# Side-chain replacements in a minibinder against Swit_4400

The target is the UPF0276 protein Swit_4400.

Target sequence: MSGMSRSLFGLGLRKPHYGDFLDGDAPVAVDFVEVISENFMVPGGRPRDVLRRVRERHPVALHGVSMSVGSADGIDRDYLARLRLLADEVDPLFVSDHLCWTRIEGFNAHDLLPLPYTEEALDVVCANIAIAQDVLGRAMLIENPSSYVAFDAPMTEWEFLDAMCARTGCGLLLDVNNIYVSASNHGFDAQAYLAGIPADRVAQIHLAGHSQGRTLLIDTHDRPVPPPVWALYEAAIAKLGPVATMIERDDDIPPLAELIDELQVARDMANAHMRRAA

Starting binder: MKILWMAAKARLVKDDDDDDDDVEEVLQIIAVVRVELENGRKVTAILMAILKFYKDGDIDIDIEILGNKDKFTEDEIDELKSKVKDELEEKFR

Co-folded model of the target and the binder:
């Protein structure tokens, strides 16, 4: 079963590391590179040249921030067409975006706002995902958010995710740090979250760090993965098996070698679990 | 008016008010709030709340309506802010 059990381990492409990816004699020691889709959805120029050169040496995942699947006024079809063009050029491993809204009845929040977990919201999200997948010609992945403040929800986030995947055939990008942050902020059991998601739909995992405020954890993604998030990752891979995994660092970007060392921790944990399960 | 649901994102605000040493933390919340008005009409508002947490335990909440303000009367805006303030005080007390 050798080829079917191997996990892929990746990092995000960040400007401080362009030299490492483009100028080295050998490819960087990652299995794939994730990029923010919107940064490369431009008519040409340096961004597209950088992405093309990275793609020559590494598989690429596309991770968006603007699809706004929660928007009741619908998905921007021009955005989807431009994303399709990028995906056709890149031939990505995954195309993903967030379970959120950024546009609400004409208002643009310029942020990834969490949805109410209601049947009405589920209907909107599923309709929009179906449109997006039709235009893209592929299933997409939806990432769970960090949740900070929530009031009176008729279903849990993991019930919402399960129903969403069942209705649309989409997969999940499971952000383990976001589960930890949400569990801390809302007081639910992170293990119940892992038990409730559709394990066979999880195609990618994000790992990251967070910050502690007075009353809330904040998903800053600006520091190393902390021990409790590593523990939750270990529980996740015990349930899910081999899943493509990346370390997400969005701010305070360290030297690439430091991130590769951190990624090796994830590789070692996943390999140890595969040996025990075998 | 009745809050049907609220969903919100928070971030920590950097301390750039050096003349208020009594403030322990400032939290910015952007919230989407669905309400049912007295006439049965359902409306969604987008708002920003700034929460100042004082070292003595007091919480000061200031609310600004960011979107759909024109879908409310002036009295309804006042009521909305009061109800959201009550919810946030309960959540963070």
């Amino acid at each position: 079963m050798s080829g079917m059990s191997r996990s892929l381990f990746g990092l995000g492409l960040r400007k401080p590391h362009y030299g490492d990816f483009l100028d080295g004699d050998a490819p960087v020691a990652v299995d794939f590179v994730e990029v923010i889709s919107e940064n490369f959805m431009v008519p040409g120029g340096r961004p597209r040249d950088v992405l093309r050169r990275v793609r020559e040496r590494h598989p690429v995942a596309l991770h968006g921030v603007s699809m706004s699947v929660g928007s009741a006024d619908g998905i921007d079809r021009d955005y989807l067409a431009r994303l399709r063009l990028l995906a056709d050029e890149v031939d990505p491993l995954f195309v993903s975006d967030h379970l959120c809204w950024t546009r609400i009845e004409g208002f643009n929040a310029h942020d990834l706002l969490p949805l109410p977990y209601t049947e009405e919201a589920l209907d909107v999200v599923c309709a929009n995902i179906a449109i997006a997948q039709d235009v893209l010609g592929r299933a997409m992945l939806i990432e769970n958010p960090s949740s900070y403040v929530a009031f009176d929800a008729p279903m849990t986030e993991w019930e919402f995710l399960d129903a969403m995947c069942a209705r649309t055939g989409c997969g999940l990008l499971l952000d383990v740090n976001n589960i930890y942050v949400s569990a801390s902020n809302h007081g639910f059991d992170a293990q119940a979250y892992l038990a409730g998601i559709p394990a066979d739909r999880v195609a990618q995992i994000h790992l990251a760090g967070h910050s502690q405020g007075r009353t809330l954890l904040i998903d800053t993604h600006d520091r190393p993965v902390p021990p409790p998030v590593w523990a939750l990752y270990e529980a996740a891979i015990a349930k899910l098996g081999p899943v493509a995994t990346m370390i997400e660092r969005d701010d305070d970007i360290p030297p690439l070698a430091e991130l590769i060392d951190e990624l090796q921790v994830a590789r070692d944990m996943a390999n140890a679990h595969m040996r025990r399960a075998a | 008016m009745k809050i049907l649901w609220m969903a919100a994102k928070a971030r920590l605000v950097k301390d750039d008010d050096d003349d208020d040493d009594d403030v322990e933390e400032v939290l910015q919340i952007i919230a989407v709030v669905r309400v049912e008005l007295e006439n049965g009409r359902k409306v969604t508002a987008i708002l920003m709340a700034i929460l100042k947490f004082y070292k003595d335990g007091d919480i000061d909440i200031d609310i600004e309506i960011l979107g759909n303000k024109d879908k409310f009367t002036e009295d309804e805006i006042d009521e909305l802010k009061s109800k959201v303030k009550d919810e946030l005080e309960e959540k963070f007390r």

All structures and binding effects here are model predictions, and experiments might show something different.

## Lysine 9 to arginine, alanine 10 to proline

In the binder's first strand, Lys9 forms a salt bridge with target Asp111, and both Lys9 and Ala10 touch target Tyr148. (Throughout, residues numbered above 100 are the target's, the rest the binder's.) What do arginine and proline do here?

The variant scores below the starting design, which remains the template, the design carried forward. Arg9 pairs with Asp111 and Asp219, and Pro10 meets Leu216 and Ile218, but both leave Tyr148. Proline, lacking a backbone NH, may suit this strand poorly.

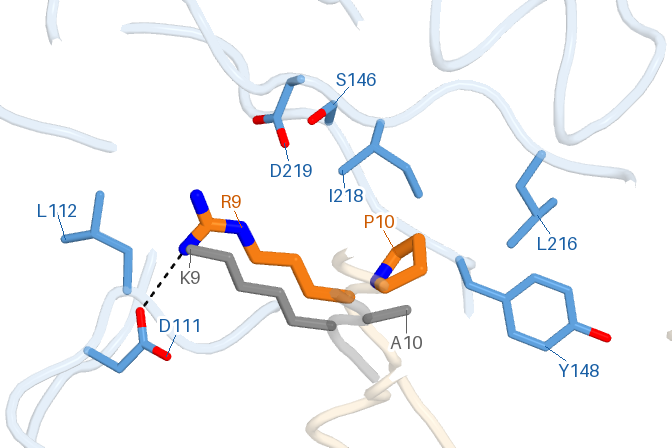
Lysine 9 to arginine and alanine 10 to proline (old side chains gray, new orange), with target residues including Asp111, Tyr148 and Asp219 in blue. Each close-up shows one of several predicted models, with close polar atoms joined by dashes; the text goes by what most predictions agree on, which may be fewer bonds.

## Isoleucine 46 to threonine, asparagine 68 to glutamate, glutamate 87 to isoleucine, leucine 88 to asparagine

Third-strand Ile46 touches target Ile104 and Phe107, and loop residue Asn68 hydrogen-bonds to Glu105. In the helix, Glu87 touches Phe151, while Leu88 has no steady partner. How do these replacements fare?

Together they are predicted to destabilize the complex. Ile87 keeps Phe151 and Asn88 bonds to Tyr148, but Thr46 loses Ile104, Lys9 loses its salt bridge, and Glu68 sits near Glu105. Repulsion between the glutamates plausibly contributes.

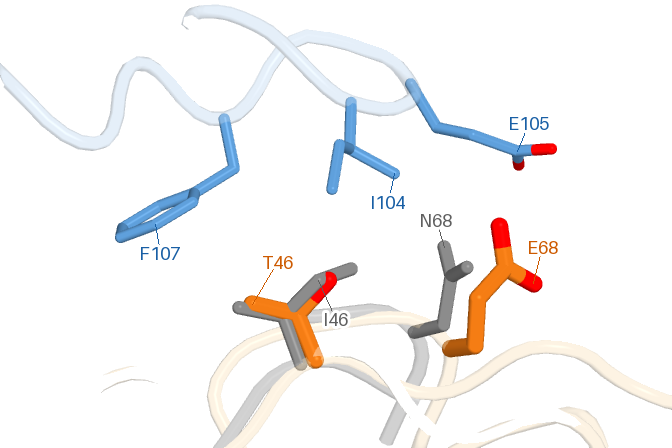
Isoleucine 46 to threonine and asparagine 68 to glutamate, with target Ile104, Glu105 and Phe107.

## Glutamate 25 to glutamine, leucine 66 to methionine

Second-strand Glu25 lies against target Gly213 and hydrogen-bonds to the Arg214 backbone, while fourth-strand Leu66 touches Phe107. Do two conservative replacements matter?

They are expected to reduce affinity. Met66 keeps Phe107, but Gln25 loses the hydrogen bond and only grazes the target loop, suggesting that the carboxylate helps hold it.

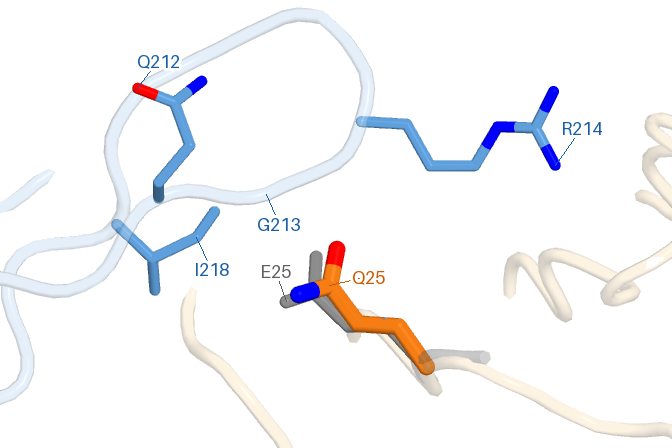
Glutamate 25 to glutamine near target Gly213 and Arg214, with the old binder overlaid on the new pose.

## Isoleucine 30 to threonine, phenylalanine 92 to leucine

Second-strand Ile30 touches target Leu113, and Phe92 in the helix touches Val149, Thr215 and Leu216. What happens when both shrink?

This variant scores above the template and takes its place. Thr30 keeps Leu113, while Leu92 keeps Leu216 and gains a backbone hydrogen bond to Arg214. The smaller leucine may let the helix settle against that loop, though neither replacement is tested alone.

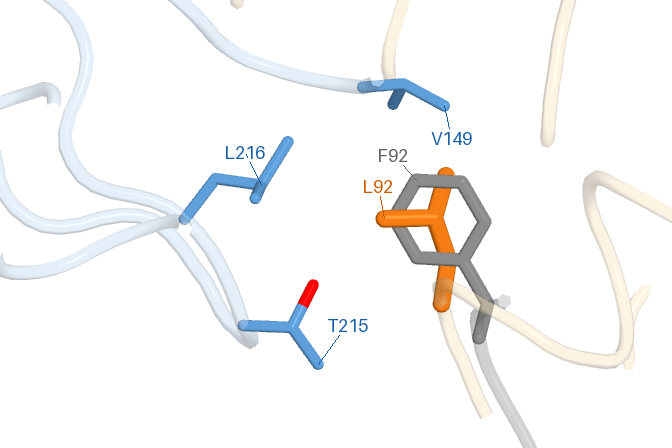
Phenylalanine 92 to leucine, with target Val149, Thr215 and Leu216.

## Methionine 6 to leucine, phenylalanine 53 to tyrosine

First-strand Met6 rests on target Phe151, and third-strand Phe53 on Arg214. What comes of branching one and giving the other a hydroxyl?

The pair is predicted to be neutral, so the template stays. Leu6 keeps Phe151 and Tyr53 adds a hydrogen bond to Thr215, but Leu92 loses its bond to Arg214. Gain and loss may cancel.

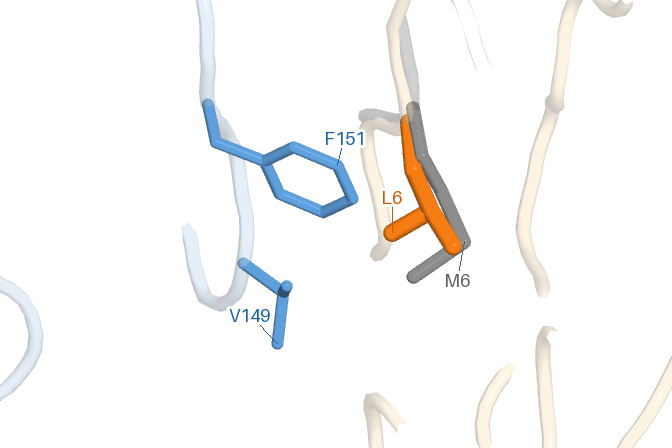
Methionine 6 to leucine, with target Val149 and Phe151.

## Isoleucine 46 to leucine, lysine 71 to arginine

Ile46 contacts target Ile104 and Phe107, and loop residue Lys71 pairs with Glu105. How do close chemical relatives perform?

They are predicted to be deleterious. Leu46 retains both partners and adds Ala109, and Arg71 preserves the salt bridge, so the contacts do not explain the result.

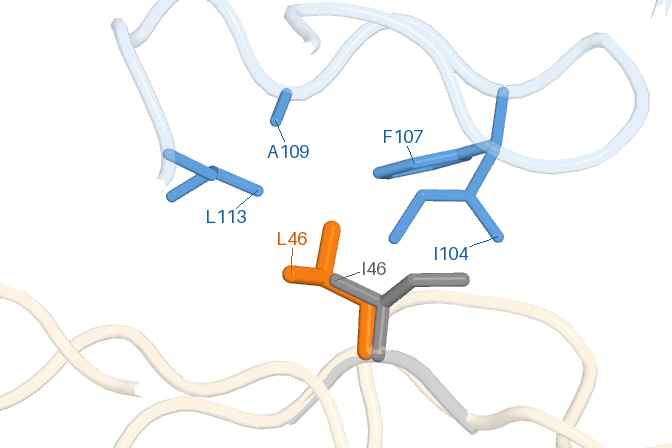
Isoleucine 46 to leucine, with target Ile104, Phe107 and Ala109.

## Alanine 7 to serine, leucine 12 to phenylalanine, isoleucine 46 to valine, lysine 85 to glycine

In the first strand, Ala7 touches target Pro114, and Leu12 touches Gly213 and Ile218. Ile46 sits against Ile104 and Phe107, while helical Lys85 has no steady contact. What does this combination do?

It is predicted to stabilize the complex and becomes the template. Ser7 hydrogen-bonds to the Pro114 backbone, Phe12 additionally reaches Ser211 and Thr220, Val46 keeps both partners, and Gly85 remains unengaged. Binder Arg34 and Thr44 engage Glu105, while Leu92 loses its bond to Arg214. The new hydroxyl and broader ring are plausible contributors, but their effects cannot be separated.

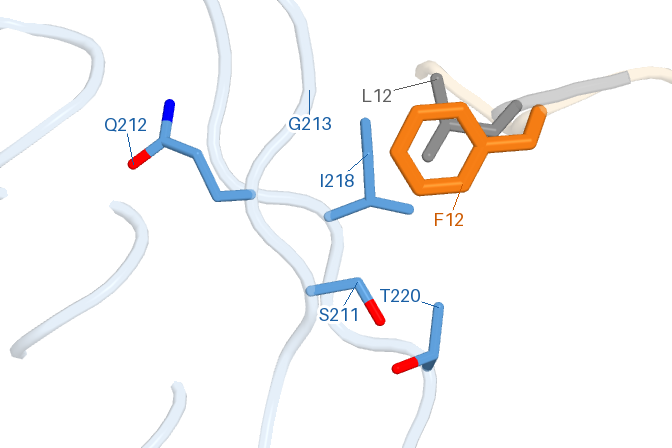
Leucine 12 to phenylalanine, with target Ser211, Gly213, Ile218 and Thr220.

## Tryptophan 5 to histidine, methionine 6 to leucine

First-strand Trp5 lies against target Trp101 and Pro116, and Met6 now pairs backbone to backbone with Phe151. What follows from histidine and leucine here?

Affinity is expected to fall. Leu6 preserves the backbone bond, but His5 holds only Pro116. Its smaller, more polar ring probably cannot span the hydrophobic patch that the indole covers.

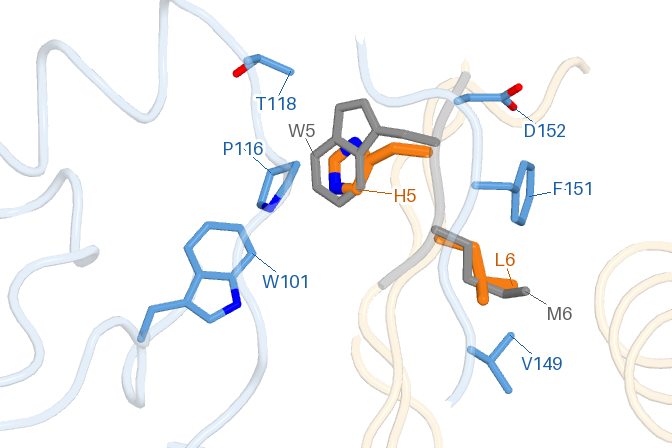
Tryptophan 5 to histidine and methionine 6 to leucine, with target Trp101, Pro116 and Phe151.

## Phenylalanine 53 to tyrosine, glycine 67 to histidine

Phe53 touches target Arg214, and fourth-strand Gly67 only brushes Phe107. How does tyrosine fare with this different companion?

The replacements are predicted to be beneficial, and both enter the template. Tyr53 again bonds to Thr215, while His67 contacts Phe107 and hydrogen-bonds to the backbones of Ile104 and Glu105. Glu105 trades its bonds with binder Arg34, Thr44 and Lys71 for one with Asn68. The earlier neutral tyrosine variant hints that histidine matters, although its background differs.

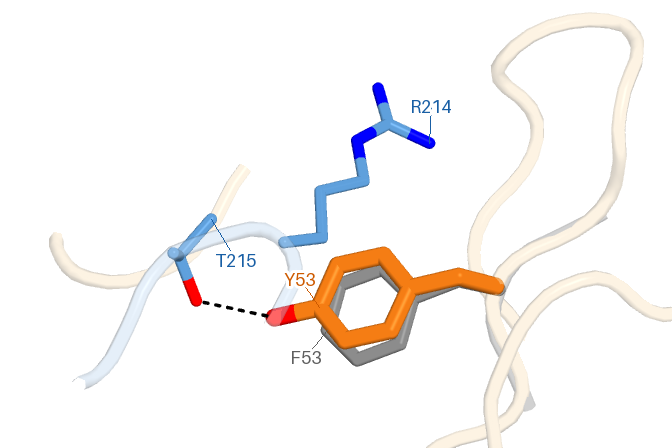
Phenylalanine 53 to tyrosine, with target Arg214 and Thr215.

## Valine 32 to isoleucine, histidine 67 to glutamate

Second-strand Val32 touches target Trp101 and Ile104, and His67 bonds to the backbone of that same loop. What do extra bulk and a negative charge bring?

The variant scores below the template. Ile32 swaps Ile104 for Leu113, and Glu67 keeps only Phe107. A carboxylate cannot donate hydrogen bonds as histidine can, which may explain part of the loss.

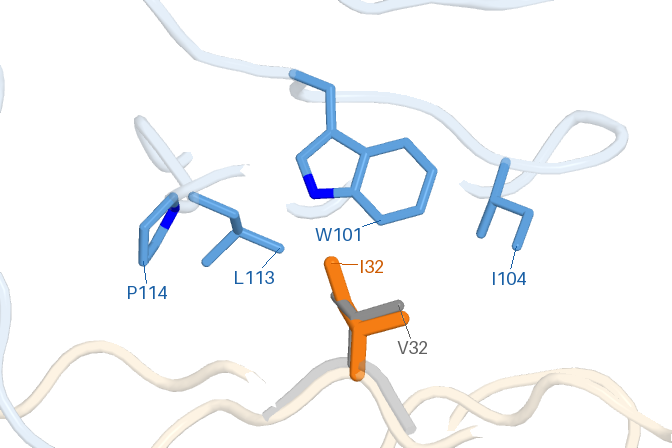
Valine 32 to isoleucine, with target Trp101, Ile104 and Leu113.

## Lysine 9 to tyrosine, alanine 10 to phenylalanine, phenylalanine 12 to leucine, lysine 71 to arginine

Lys9 pairs with target Asp111, Ala10 touches Tyr148, Phe12 covers the loop around Ile218, and Lys71 now just grazes Glu105. What if the strand's aromatic rings are redistributed?

The complex is predicted to be strongly destabilized. Tyr9 and Phe10 add hydrophobic contacts, but the Asp111 salt bridge from position 9 disappears, Leu12 holds only Ile218, and Arg71 has no steady partner. Met6 and Ala8 lose their backbone bonds to Phe151 and Val149, suggesting that the added bulk disturbs strand pairing.

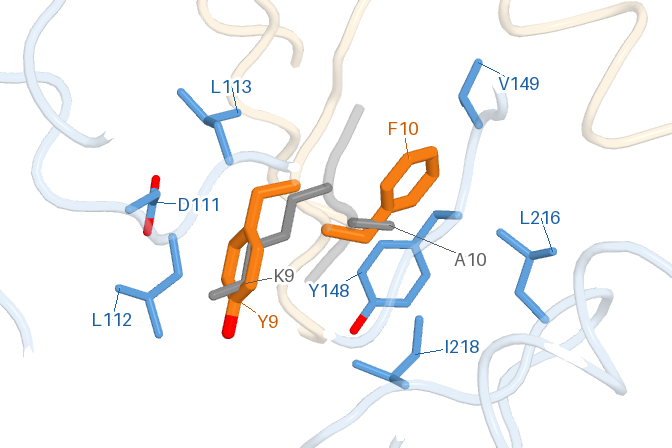
Lysine 9 to tyrosine and alanine 10 to phenylalanine, with target Asp111, Tyr148 and Val149.

## Alanine 8 to leucine, threonine 44 to leucine

Ala8 shares a backbone hydrogen bond with target Val149, and third-strand Thr44 skims Ile104 and Glu105. How are two leucines received?

They are expected to reduce affinity. Leu8 touches Tyr148 and Val149, and Leu44 stays marginal. The backbone bonds at positions 6 and 8 vanish and Lys9 switches from Asp111 to Asp219, perhaps because Leu8 crowds the paired strands.

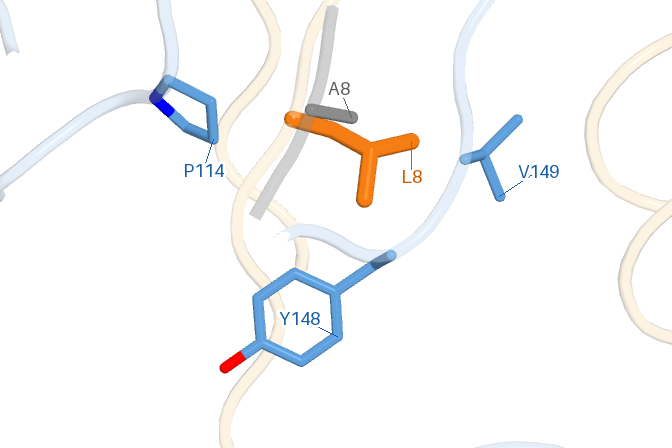
Alanine 8 to leucine, with target Pro114, Tyr148 and Val149.

## Lysine 9 to alanine, glutamate 87 to threonine

Besides pairing with target Asp111, Lys9 lies along Leu113 and Tyr148, while Glu87 touches Phe151. What is the effect of removing both charges?

The change is predicted to be deleterious. Thr87 keeps Phe151, but Ala9 makes only glancing contacts, so losing lysine's charge and reach is the likelier cause.

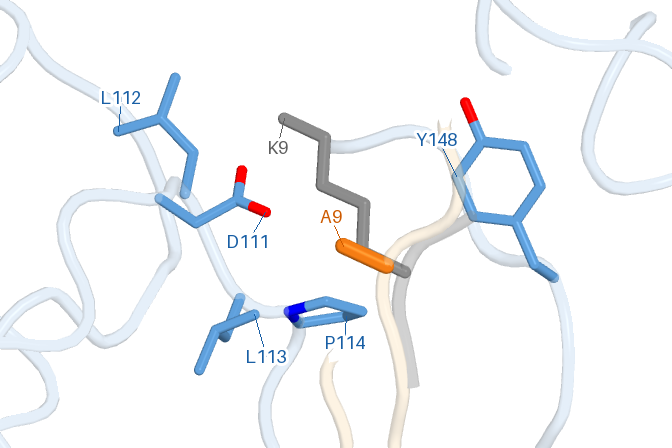
Lysine 9 to alanine, with target Asp111, Leu113 and Tyr148.

## Tryptophan 5 to phenylalanine, phenylalanine 12 to tyrosine, histidine 67 to phenylalanine, arginine 93 to histidine

Trp5 touches target Trp101 and Pro116, Phe12 covers the Ile218 loop, His67 bonds to Ile104 and Glu105, and terminal Arg93 brushes Thr215. Are the rings interchangeable?

This variant scores far below the template. Phe5 keeps both partners, but Tyr12 scarcely reaches Ile218, Phe67 lacks histidine's hydrogen bonds, and His93 disengages. The Met6 backbone bond and the bridge from Lys9 to Asp111 also go, so several losses probably add up.

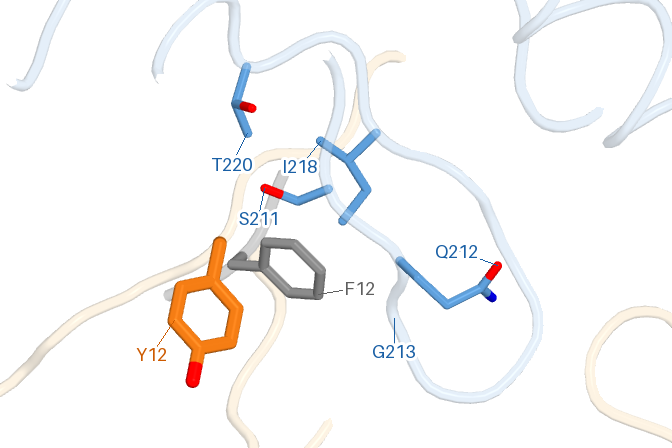
Phenylalanine 12 to tyrosine, with target Ser211, Ile218 and Thr220.

## Leucine 4 to phenylalanine, serine 7 to alanine, phenylalanine 12 to tyrosine, lysine 91 to phenylalanine

First-strand Leu4 grazes target Phe151 and Asp152, Ser7 bonds to Pro114, Phe12 covers the Ile218 loop, and helical Lys91 touches Val149. Where does this set land?

It is expected to reduce affinity sharply. Phe91 adds Ala150, and Tyr12 bonds to the Thr215 and Leu216 backbones but gives up Ser211 and Thr220. Phe4 has no steady contact, Ala7 touches Pro114 without the hydrogen bond, and Trp5 loses both partners. The first strand seems less well seated, though no single replacement can be blamed.

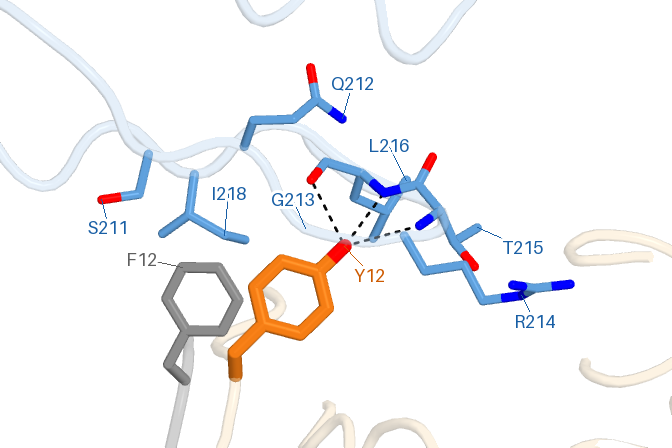
Phenylalanine 12 to tyrosine, with target Gly213, Thr215, Leu216 and Ile218.

## Lysine 9 to alanine, threonine 44 to leucine

Lys9 engages target Asp111, Leu113 and Tyr148, while Thr44 lies at the fringe near Ile104 and Glu105. How do these replacements behave together?

They are predicted to destabilize the complex. Both new side chains make only faint contact. Both variants with Ala9 fall short, which supports a role for the lysine.

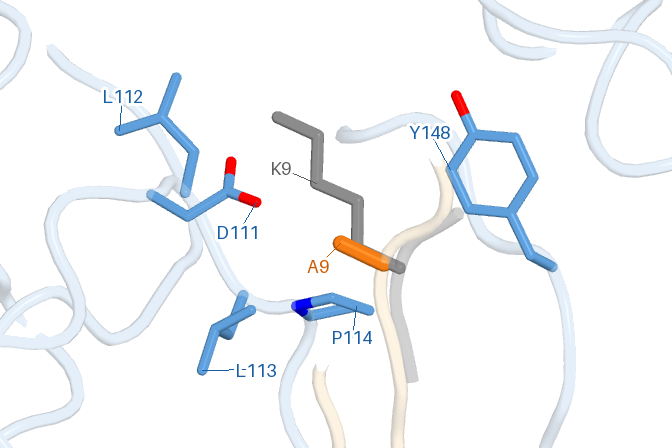
Lysine 9 to alanine, beside target Asp111, Leu113 and Tyr148.

## Isoleucine 3 to histidine, tryptophan 5 to valine

Early in the first strand, Ile3 touches target Phe151, and Trp5 covers Trp101 and Pro116. What do histidine and valine make of these sites?

The result scores below the template. His3 disengages, Val5 meets Phe151 instead of tryptophan's partners, and the backbone bonds of Met6 and Ala8 disappear. The original hydrophobic pair may help keep the strand aligned.

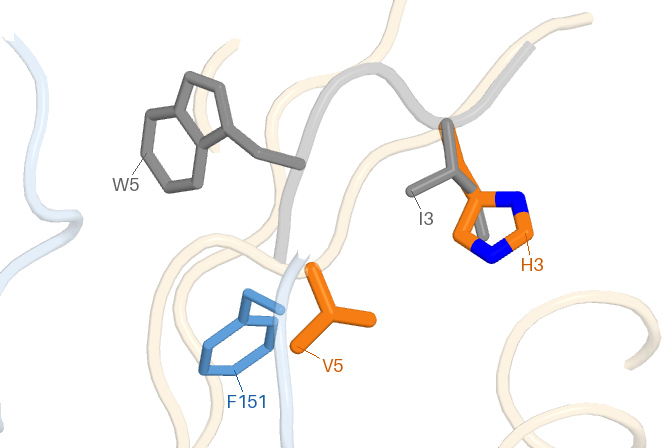
Isoleucine 3 to histidine and tryptophan 5 to valine near target Phe151, with the old binder overlaid on the new pose.

## The resulting design and what the target favors

The best design is the template that gains Tyr53 and His67, already carrying Ser7, Phe12, Thr30, Val46, Gly85 and Leu92. It scores far above the start, and its interface is predicted with confidence.

Final binder: MKILWMSAKARFVKDDDDDDDDVEEVLQITAVVRVELENGRKVTAVLMAILKYYKDGDIDIDIEILHNKDKFTEDEIDELKSKVGDELEEKLR

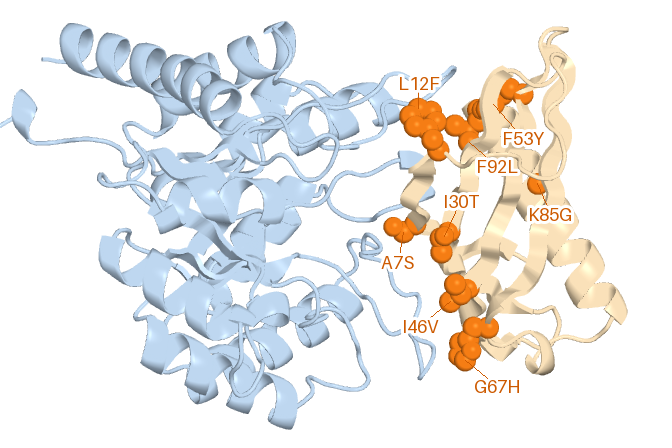
The whole final complex, with the target pale blue, the binder pale orange and side chains that differ from the start as orange spheres.

Because every variant combines replacements, preferences at single positions are inferences. The predictions favor a first strand that pairs its backbone with target Phe151 and Val149 through positions 6 and 8. Along it, they favor tryptophan at 5 for Trp101 and Pro116, serine at 7 for the Pro114 backbone, alanine at 8 and 10, lysine at 9 for Asp111, and phenylalanine at 12 for the Ile218 loop.

Around that strand, they favor glutamate at 25 beside target Arg214, valines at 32 and 46 against Ile104, and histidine at 67 to bond with the backbone there, with tyrosine at 53 able to reach Thr215. They disfavor bulk at 8 or 10, proline at 10, small side chains at 5 or 9, tyrosine or leucine at 12, and acidic residues at 67 or 68 near target Glu105.